# Reshaping a nanobody against a Sphingomonas NIL domain protein

The surface this nanobody covers belongs to a NIL domain-containing protein from Sphingomonas. It is assembled from helices, loops and strands, and it mixes hydrophobic side chains with polar and charged ones.

The target sequence, which may be one domain of the protein: MTVRFHVAGVASPDLPLRVLNLLAVRSIAVDEARVERDGDTYRIGVAVSGLEEGVAELLLAKMGALVLVESASLG

The starting nanobody: EVQLVESGGGLVQPGRSLTLSCAASGFLSSFGYVGWYRQAPGKQRELVAAISYGRPHYADSVKGRFTISRDNAKNSIYLQMNSLRPEDTALYYCAAASPSDLDTDYWGQGTQVTVSS

Structure prediction before any mutation:
């Protein structure tokens, strides 16, 4: 089952790196990552599959707590 | 380890101004991102203003009223808040992040701003 994360935040070079790092430190492979700039905002989409139970909710909470993030949601 | 300490909060009347300061214990110039966030009771923390690699960003609710600045020589970040409204009442946090440390966000303890008649 594919899970899709949507993150919006400050258009800083660090933001996509910090989002992807949350997955990398947990050895979670990314199926797709998109970064789109909308003015002063980055919109980041990350698709992953094969997450264990509860991991999607954990990652969502971690993404929402990042200093650069204004919002995070599951698609 | 970097520490951030906010100051300058207080009780003020609507329409008045405050300047918040954030002192950093390390080289502020090593941070590509610095910002101010706020959290009102019962609400989620929200971005107020940030400088990302020299480019300022503001929440729509504060544009034209608040100005963020940084002084790397003084290791300090400032938020000038003009035309304060009761809706600006919140605990204000200074934050910083560096591309060399993707695992750690640095946050201060917060300074209270209360805008009330």
């Amino acid at each position: 089952m594919t899970v899709r994360f949507h993150v919006a935040g400050v258009a800083s070079p660090d933001l996509p790196l910090r989002v992807l790092n949350l997955l990398a430190v947990r050895s979670i492979a990314v199926d797709e990552a998109r970064v789109e700039r909308d003015g002063d905002t980055y919109r980041i989409g990350v698709a992953v599959s094969g997450l264990e139970e509860g991991v999607a909710e954990l990652l969502l909470a971690k993404m929402g707590a990042l200093v650069l993030v204004e919002s995070a949601s599951l698609g | 380890e970097v520490q951030l300490v906010e100051s300058g909060g207080g009780l003020v009347q609507p329409g008045r101004s405050l300047t918040l300061s954030c002192a950093a214990s390390g080289f502020l110039s090593s941070f590509g991102y610095v910002g101010w966030y706020r959290q009102a009771p019962g609400k989620q923390r929200e971005l107020v203003a940030a400088i990302s690699y020299g480019r300022p960003h503001y929440a729509d609710s504060v544009k034209g009223r608040f100005t963020i600045s940084r002084d790397n020589a003084k290791n300090s970040i400032y938020l000038q808040m003009n035309s304060l409204r009761p809706e600006d009442t919140a605990l204000y946090y200074c934050a910083a992040a560096s591309p060399s440390d993707l695992d750690t966000d640095y946050w201060g303890q917060g300074t209270q701003v209360t805008v009330s008649s």

On the target, a loop from Ala11 to Pro13 leads into a helix bearing Asp14, Leu17, Arg18, Asn21 and Leu22. A hydrophobic loop runs from Leu66 to Val69, and Val10, Arg37, Asp40 and Glu70 also belong to the site.

All structures and outcomes here are computed predictions rather than measurements, and real binding may differ. Each mutant is made from the best design so far, the incumbent, and compared with it. Substitutions are always in the nanobody, whose residues are numbered sequentially rather than by an antibody scheme. The first incumbent is the starting design, which cannot be placed on the target with confidence.

## 1. Arg55Lys, His57Tyr and Asp103Pro

After Arg55Lys and His57Tyr in CDR2 and Asp103Pro in CDR3, the binder is predicted to lose affinity relative to the incumbent. Lysine keeps a positive charge, tyrosine brings a larger ring, and proline removes a charge while restricting the backbone. Neither design has a reliable pose, so contacts cannot explain the loss, and no single substitution can be blamed. All three are dropped.

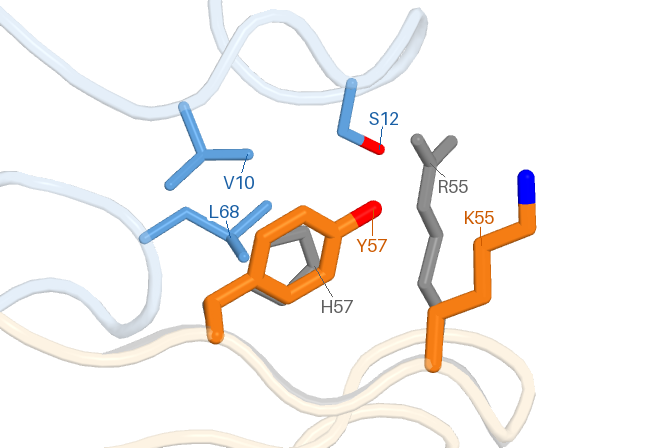
His57Tyr and Arg55Lys near target Val10, Ser12 and Leu68, with the old binder laid onto the new pose, old side chains in gray, new ones in orange and target residues in blue. The close-ups each come from a single predicted structure, whose polar contacts are dashed; only those that persist from model to model count as bonds in the text.

## 2. Ser100Tyr

In predicted binding, the Ser100Tyr mutant is essentially unchanged. A large aromatic replaces a small polar residue in CDR3, but the nanobody's placement stays uncertain, and serine is retained.

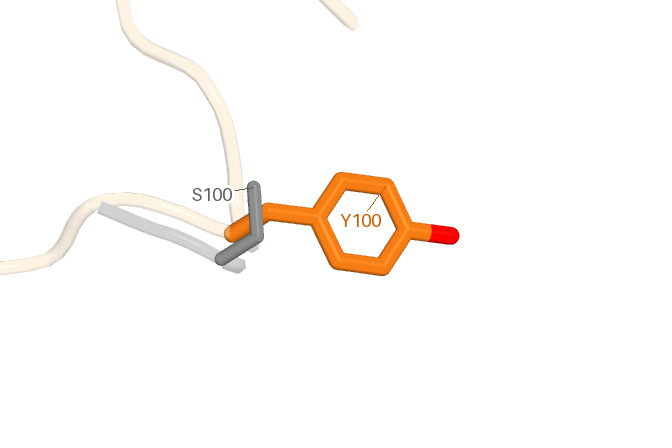
Ser100Tyr, with no target residue close enough to be drawn.

## 3. Arg55Glu

Arg55Glu neither helps nor hurts modelled binding. Reversing this CDR2 charge could matter beside a charged partner, but no dependable pose emerges to identify one. Arginine stays.

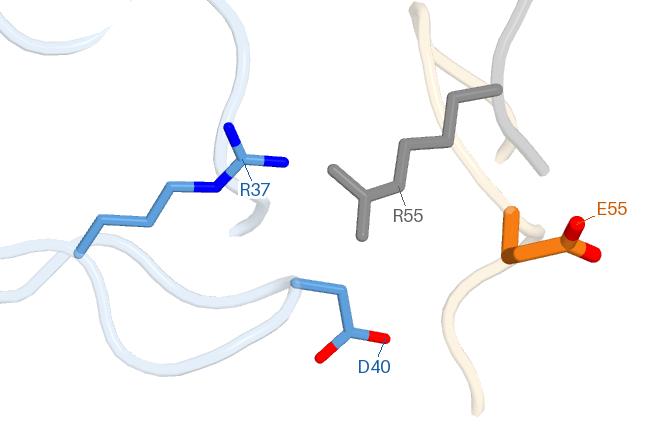
Arg55Glu with target Arg37 and Asp40.

## 4. Asp101Gln

For Asp101Gln, predicted affinity is about flat. Exchanging a CDR3 acid for a longer, neutral amide leaves the binding mode unresolved, and the incumbent stands.

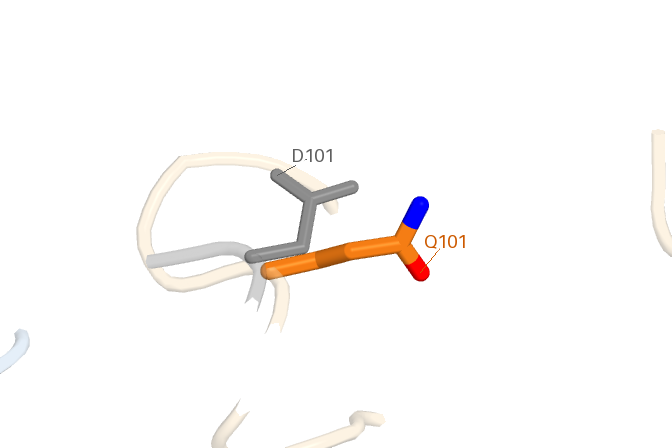
Asp101Gln, with no target residue near enough to show.

## 5. Ser52Thr

After Ser52Thr, the binder is expected to roughly match the incumbent in affinity. Threonine keeps this CDR2 hydroxyl and adds a methyl group, without settling the nanobody on the target. It is not carried forward.

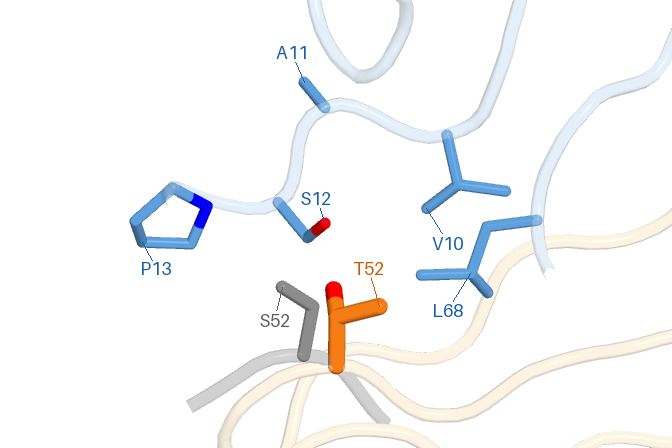
Ser52Thr with target Val10, Ala11, Ser12, Pro13 and Leu68.

## 6. Asp101Ser

The Asp101Ser mutant is about unchanged in computed binding, and its pose remains uncertain. Two neutral replacements have now made little difference, which suggests that this CDR3 charge is not what limits the starting design. Aspartate remains.

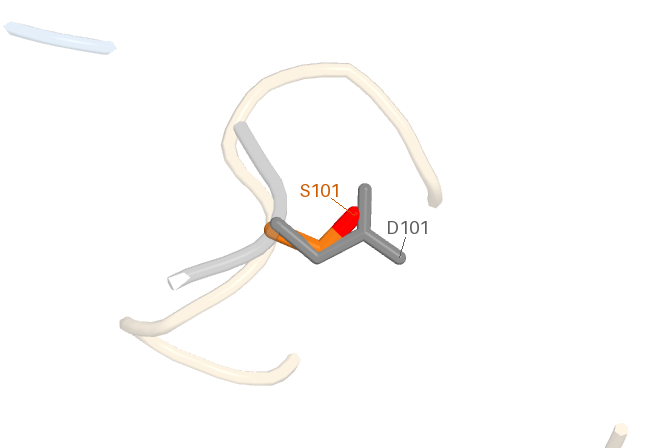
Asp101Ser, with no target residue within drawing distance.

## 7. His57Arg, Ala95Val and Ala97Asp

Together, His57Arg in CDR2 and Ala95Val and Ala97Asp in CDR3 hurt predicted binding. The set introduces two charges and enlarges two very small side chains. Without a trustworthy pose before or after, the cause stays open, and the set is discarded.

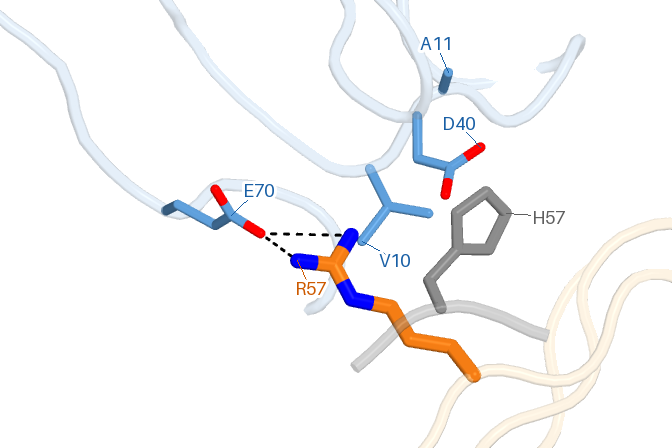
His57Arg with target Val10, Ala11, Asp40 and Glu70.

## 8. Arg55Lys, Pro99Leu and Asp105Thr

With Arg55Lys in CDR2 and Pro99Leu and Asp105Thr in CDR3, modelled affinity stays about level. CDR3 sheds a rigid residue and a negative charge, yet there is still no reliable interface to interpret. The starting design remains the incumbent.

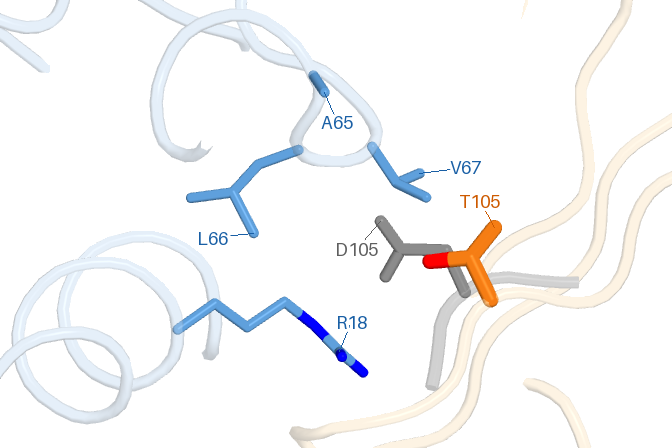
Asp105Thr with target Arg18, Ala65, Leu66 and Val67.

## 9. Tyr33Asp

After Tyr33Asp in CDR1, the binder shows a large predicted gain in affinity over the incumbent. Where the tyrosine version had no settled placement, this one docks confidently. Its Asp33 hydrogen-bonds to target Ser12 and rests against target Leu68.

The short carboxylate plausibly fits a spot that cannot accommodate a bulky ring, while accepting a hydrogen bond from the target loop. The like charge of target Asp14 is close by, but any repulsion appears to be outweighed. This mutant becomes the incumbent.

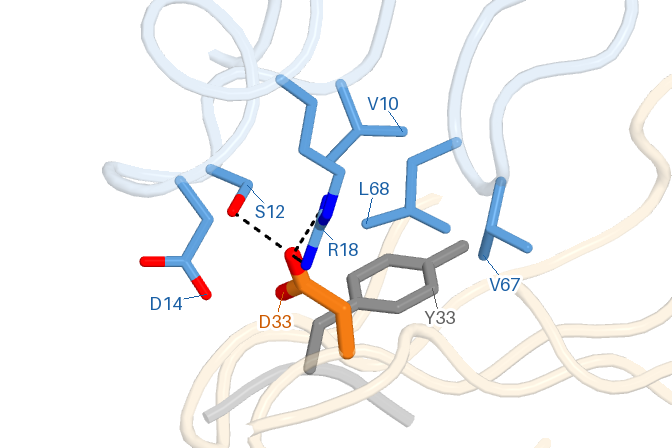
Tyr33Asp with target Val10, Ser12, Asp14, Arg18, Val67 and Leu68.

## 10. Pro99Gly

In predicted binding, the Pro99Gly mutant is improved. The CDR3 proline has no consistent target contact, and glycine only grazes target Asp14. Meanwhile, nanobody framework residue Tyr37 loses its hydrogen bond to the backbone of target Val69.

These contacts do not explain the gain. One possibility is that glycine, which allows backbone angles that proline forbids, lets CDR3 settle more comfortably. Gly99 joins Asp33 in the incumbent.

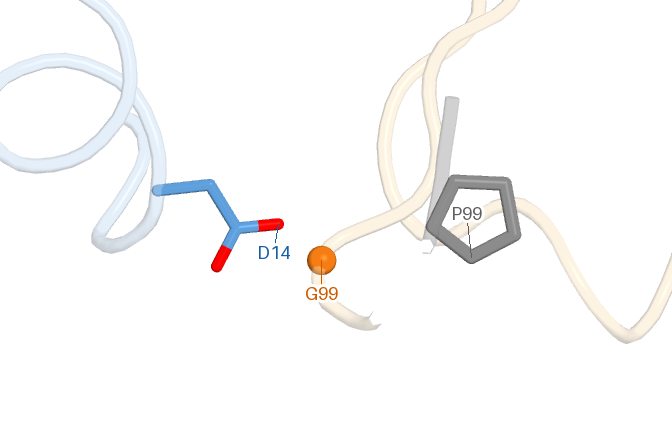
Pro99Gly with target Asp14, the old binder laid onto the new pose.

## 11. Leu102Thr

Leu102Thr in CDR3 hurts modelled binding. Leucine lies against Leu17 and Asn21 of the target helix, whereas threonine meets target Leu22. Elsewhere, nanobody Leu47 loses contact with target Leu68, and nanobody Asp103 loses its hydrogen bond to target Asn21.

The shorter, more polar side chain probably covers the helix less well, and the other losses suggest that the interface shifts in response. The incumbent keeps leucine.

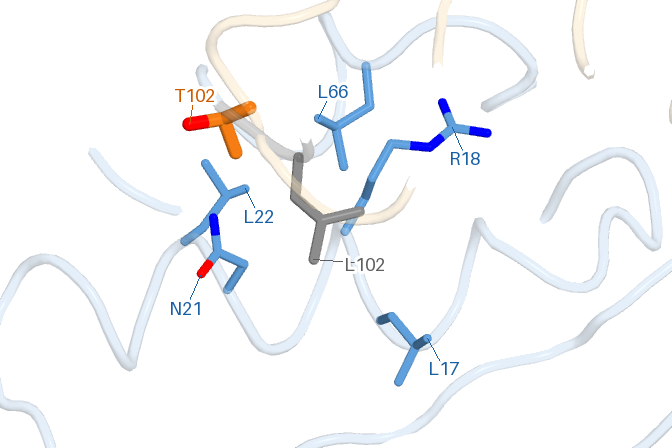
Leu102Thr with target Leu17, Arg18, Asn21, Leu22 and Leu66.

## 12. Tyr53Asn

For Tyr53Asn, predicted affinity is sharply down. This CDR2 tyrosine does two jobs, packing against target Pro13 and Asp14 and hydrogen-bonding to that same aspartate. Asparagine makes no lasting contact with the target.

Although an amide can also form hydrogen bonds, it likely lacks the reach and broad face needed here. A new contact between nanobody Leu102 and target Arg18 does not make up the difference, and Tyr53 stays.

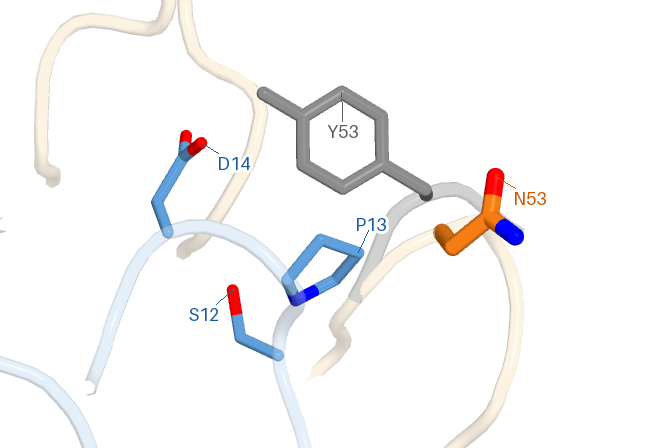
Tyr53Asn with target Ser12, Pro13 and Asp14.

## 13. Ser100Tyr

After Ser100Tyr, now in a nanobody carrying Asp33 and Gly99, expected affinity is on a par with the incumbent's. Neither serine nor tyrosine engages the target consistently, so the added ring seems to have nothing to pack against. The incumbent is kept.

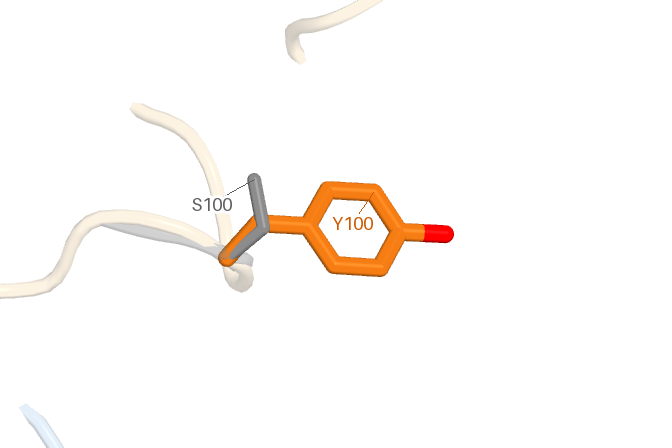
Ser100Tyr, with no target residue close enough to appear.

## 14. Asp33Arg

The Asp33Arg mutant is severely impaired in predicted binding. In the current incumbent, Asp33 of CDR1 retains its contacts with target Ser12 and Leu68, and it also lies against target Arg18 and forms a salt bridge with it. With arginine, the nanobody can no longer be placed reliably.

A positive charge might seem attractive beside target Asp14, but it would also face target Arg18. Since both tyrosine and arginine leave the pose uncertain, size may matter as well as charge. Asp33 is retained.

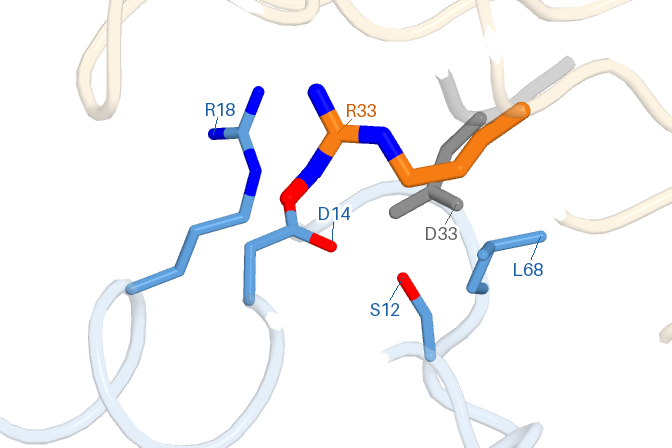
Asp33Arg with target Ser12, Asp14, Arg18 and Leu68.

## 15. Ser100Tyr, Leu102Thr and Asp105Met

Combined in CDR3, Ser100Tyr, Leu102Thr and Asp105Met help predicted binding. Unlike the serine it replaces, Tyr100 lies along target Leu17, Arg18 and Asn21. It takes over the patch held by nanobody Leu102, while Thr102 only brushes target Asn21 and Leu22. At position 105, aspartate touches target Val67, and methionine extends that contact to target Arg18 and Leu66.

Elsewhere in the nanobody, Tyr37 regains its hydrogen bond to the target Val69 backbone, the Gly99 backbone gains one to target Arg18, and Asp103 loses its bond to target Asn21.

Made singly in this incumbent, Ser100Tyr is neutral and Leu102Thr is harmful. The smaller threonine may free the helix for tyrosine, while flexible, nonpolar methionine may suit the hydrophobic loop. Asp105Met is not tested alone, however, so the credit belongs to the set. All three enter the incumbent.

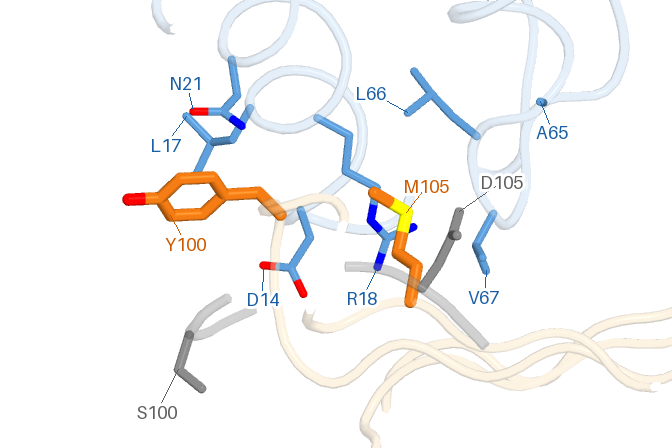
Asp105Met and Ser100Tyr with target Leu17, Arg18, Asn21, Leu66 and Val67.

## 16. Ala50Ser

With Ala50Ser in CDR2, computed affinity holds about steady. Both small side chains sit against target Leu68, so the added hydroxyl appears to offer little. Nanobody His57 loses a hydrogen bond to target Asp40 at no clear net cost. Alanine stays.

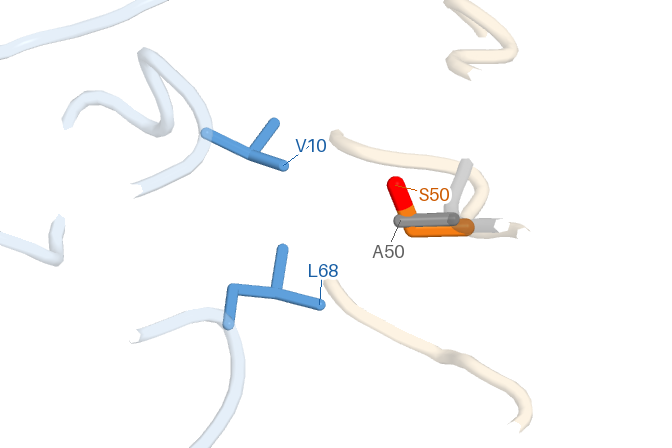
Ala50Ser with target Val10 and Leu68.

## What this target wants from a binder

The best design overall is mutant 15, which is predicted to bind far better than the start and has a confidently modelled interface. It carries Tyr33Asp, Pro99Gly, Ser100Tyr, Leu102Thr and Asp105Met.

Its sequence: EVQLVESGGGLVQPGRSLTLSCAASGFLSSFGDVGWYRQAPGKQRELVAAISYGRPHYADSVKGRFTISRDNAKNSIYLQMNSLRPEDTALYYCAAASGYDTDTMYWGQGTQVTVSS

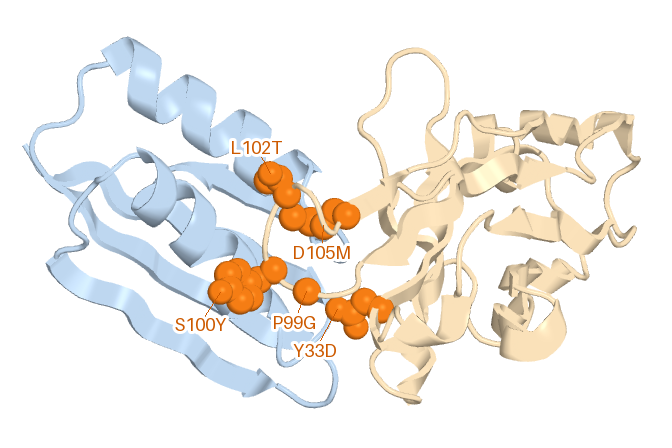
The whole final complex, with the target in pale blue, the binder in pale orange and side chains that differ from the start as orange spheres.

The predictions most clearly favor a short, acidic side chain at binder position 33, within reach of target Ser12 and Arg18, and a hydrogen-bonding aromatic at position 53, against target Pro13 and Asp14. In CDR3, they favor glycine over proline at 99 and a sizeable packing side chain over target Leu17 and Asn21. Binder Leu102 can fill that role, but Tyr100, Thr102 and Met105 together do better.

Around this core, binder Ala95, Ala97, Met105 and Trp107 cover target Val67, and binder Ala50 meets target Leu68, suggesting that this loop suits largely nonpolar neighbors. Binder Tyr37 hydrogen-bonds to the loop's backbone, and binder His57 to target Asp40 and Glu70. Most of these supporting positions are not tested singly.

The predictions argue against a bulky or positive residue at binder position 33, a short amide at 53, and shrinking position 102 with nothing else to cover the target helix.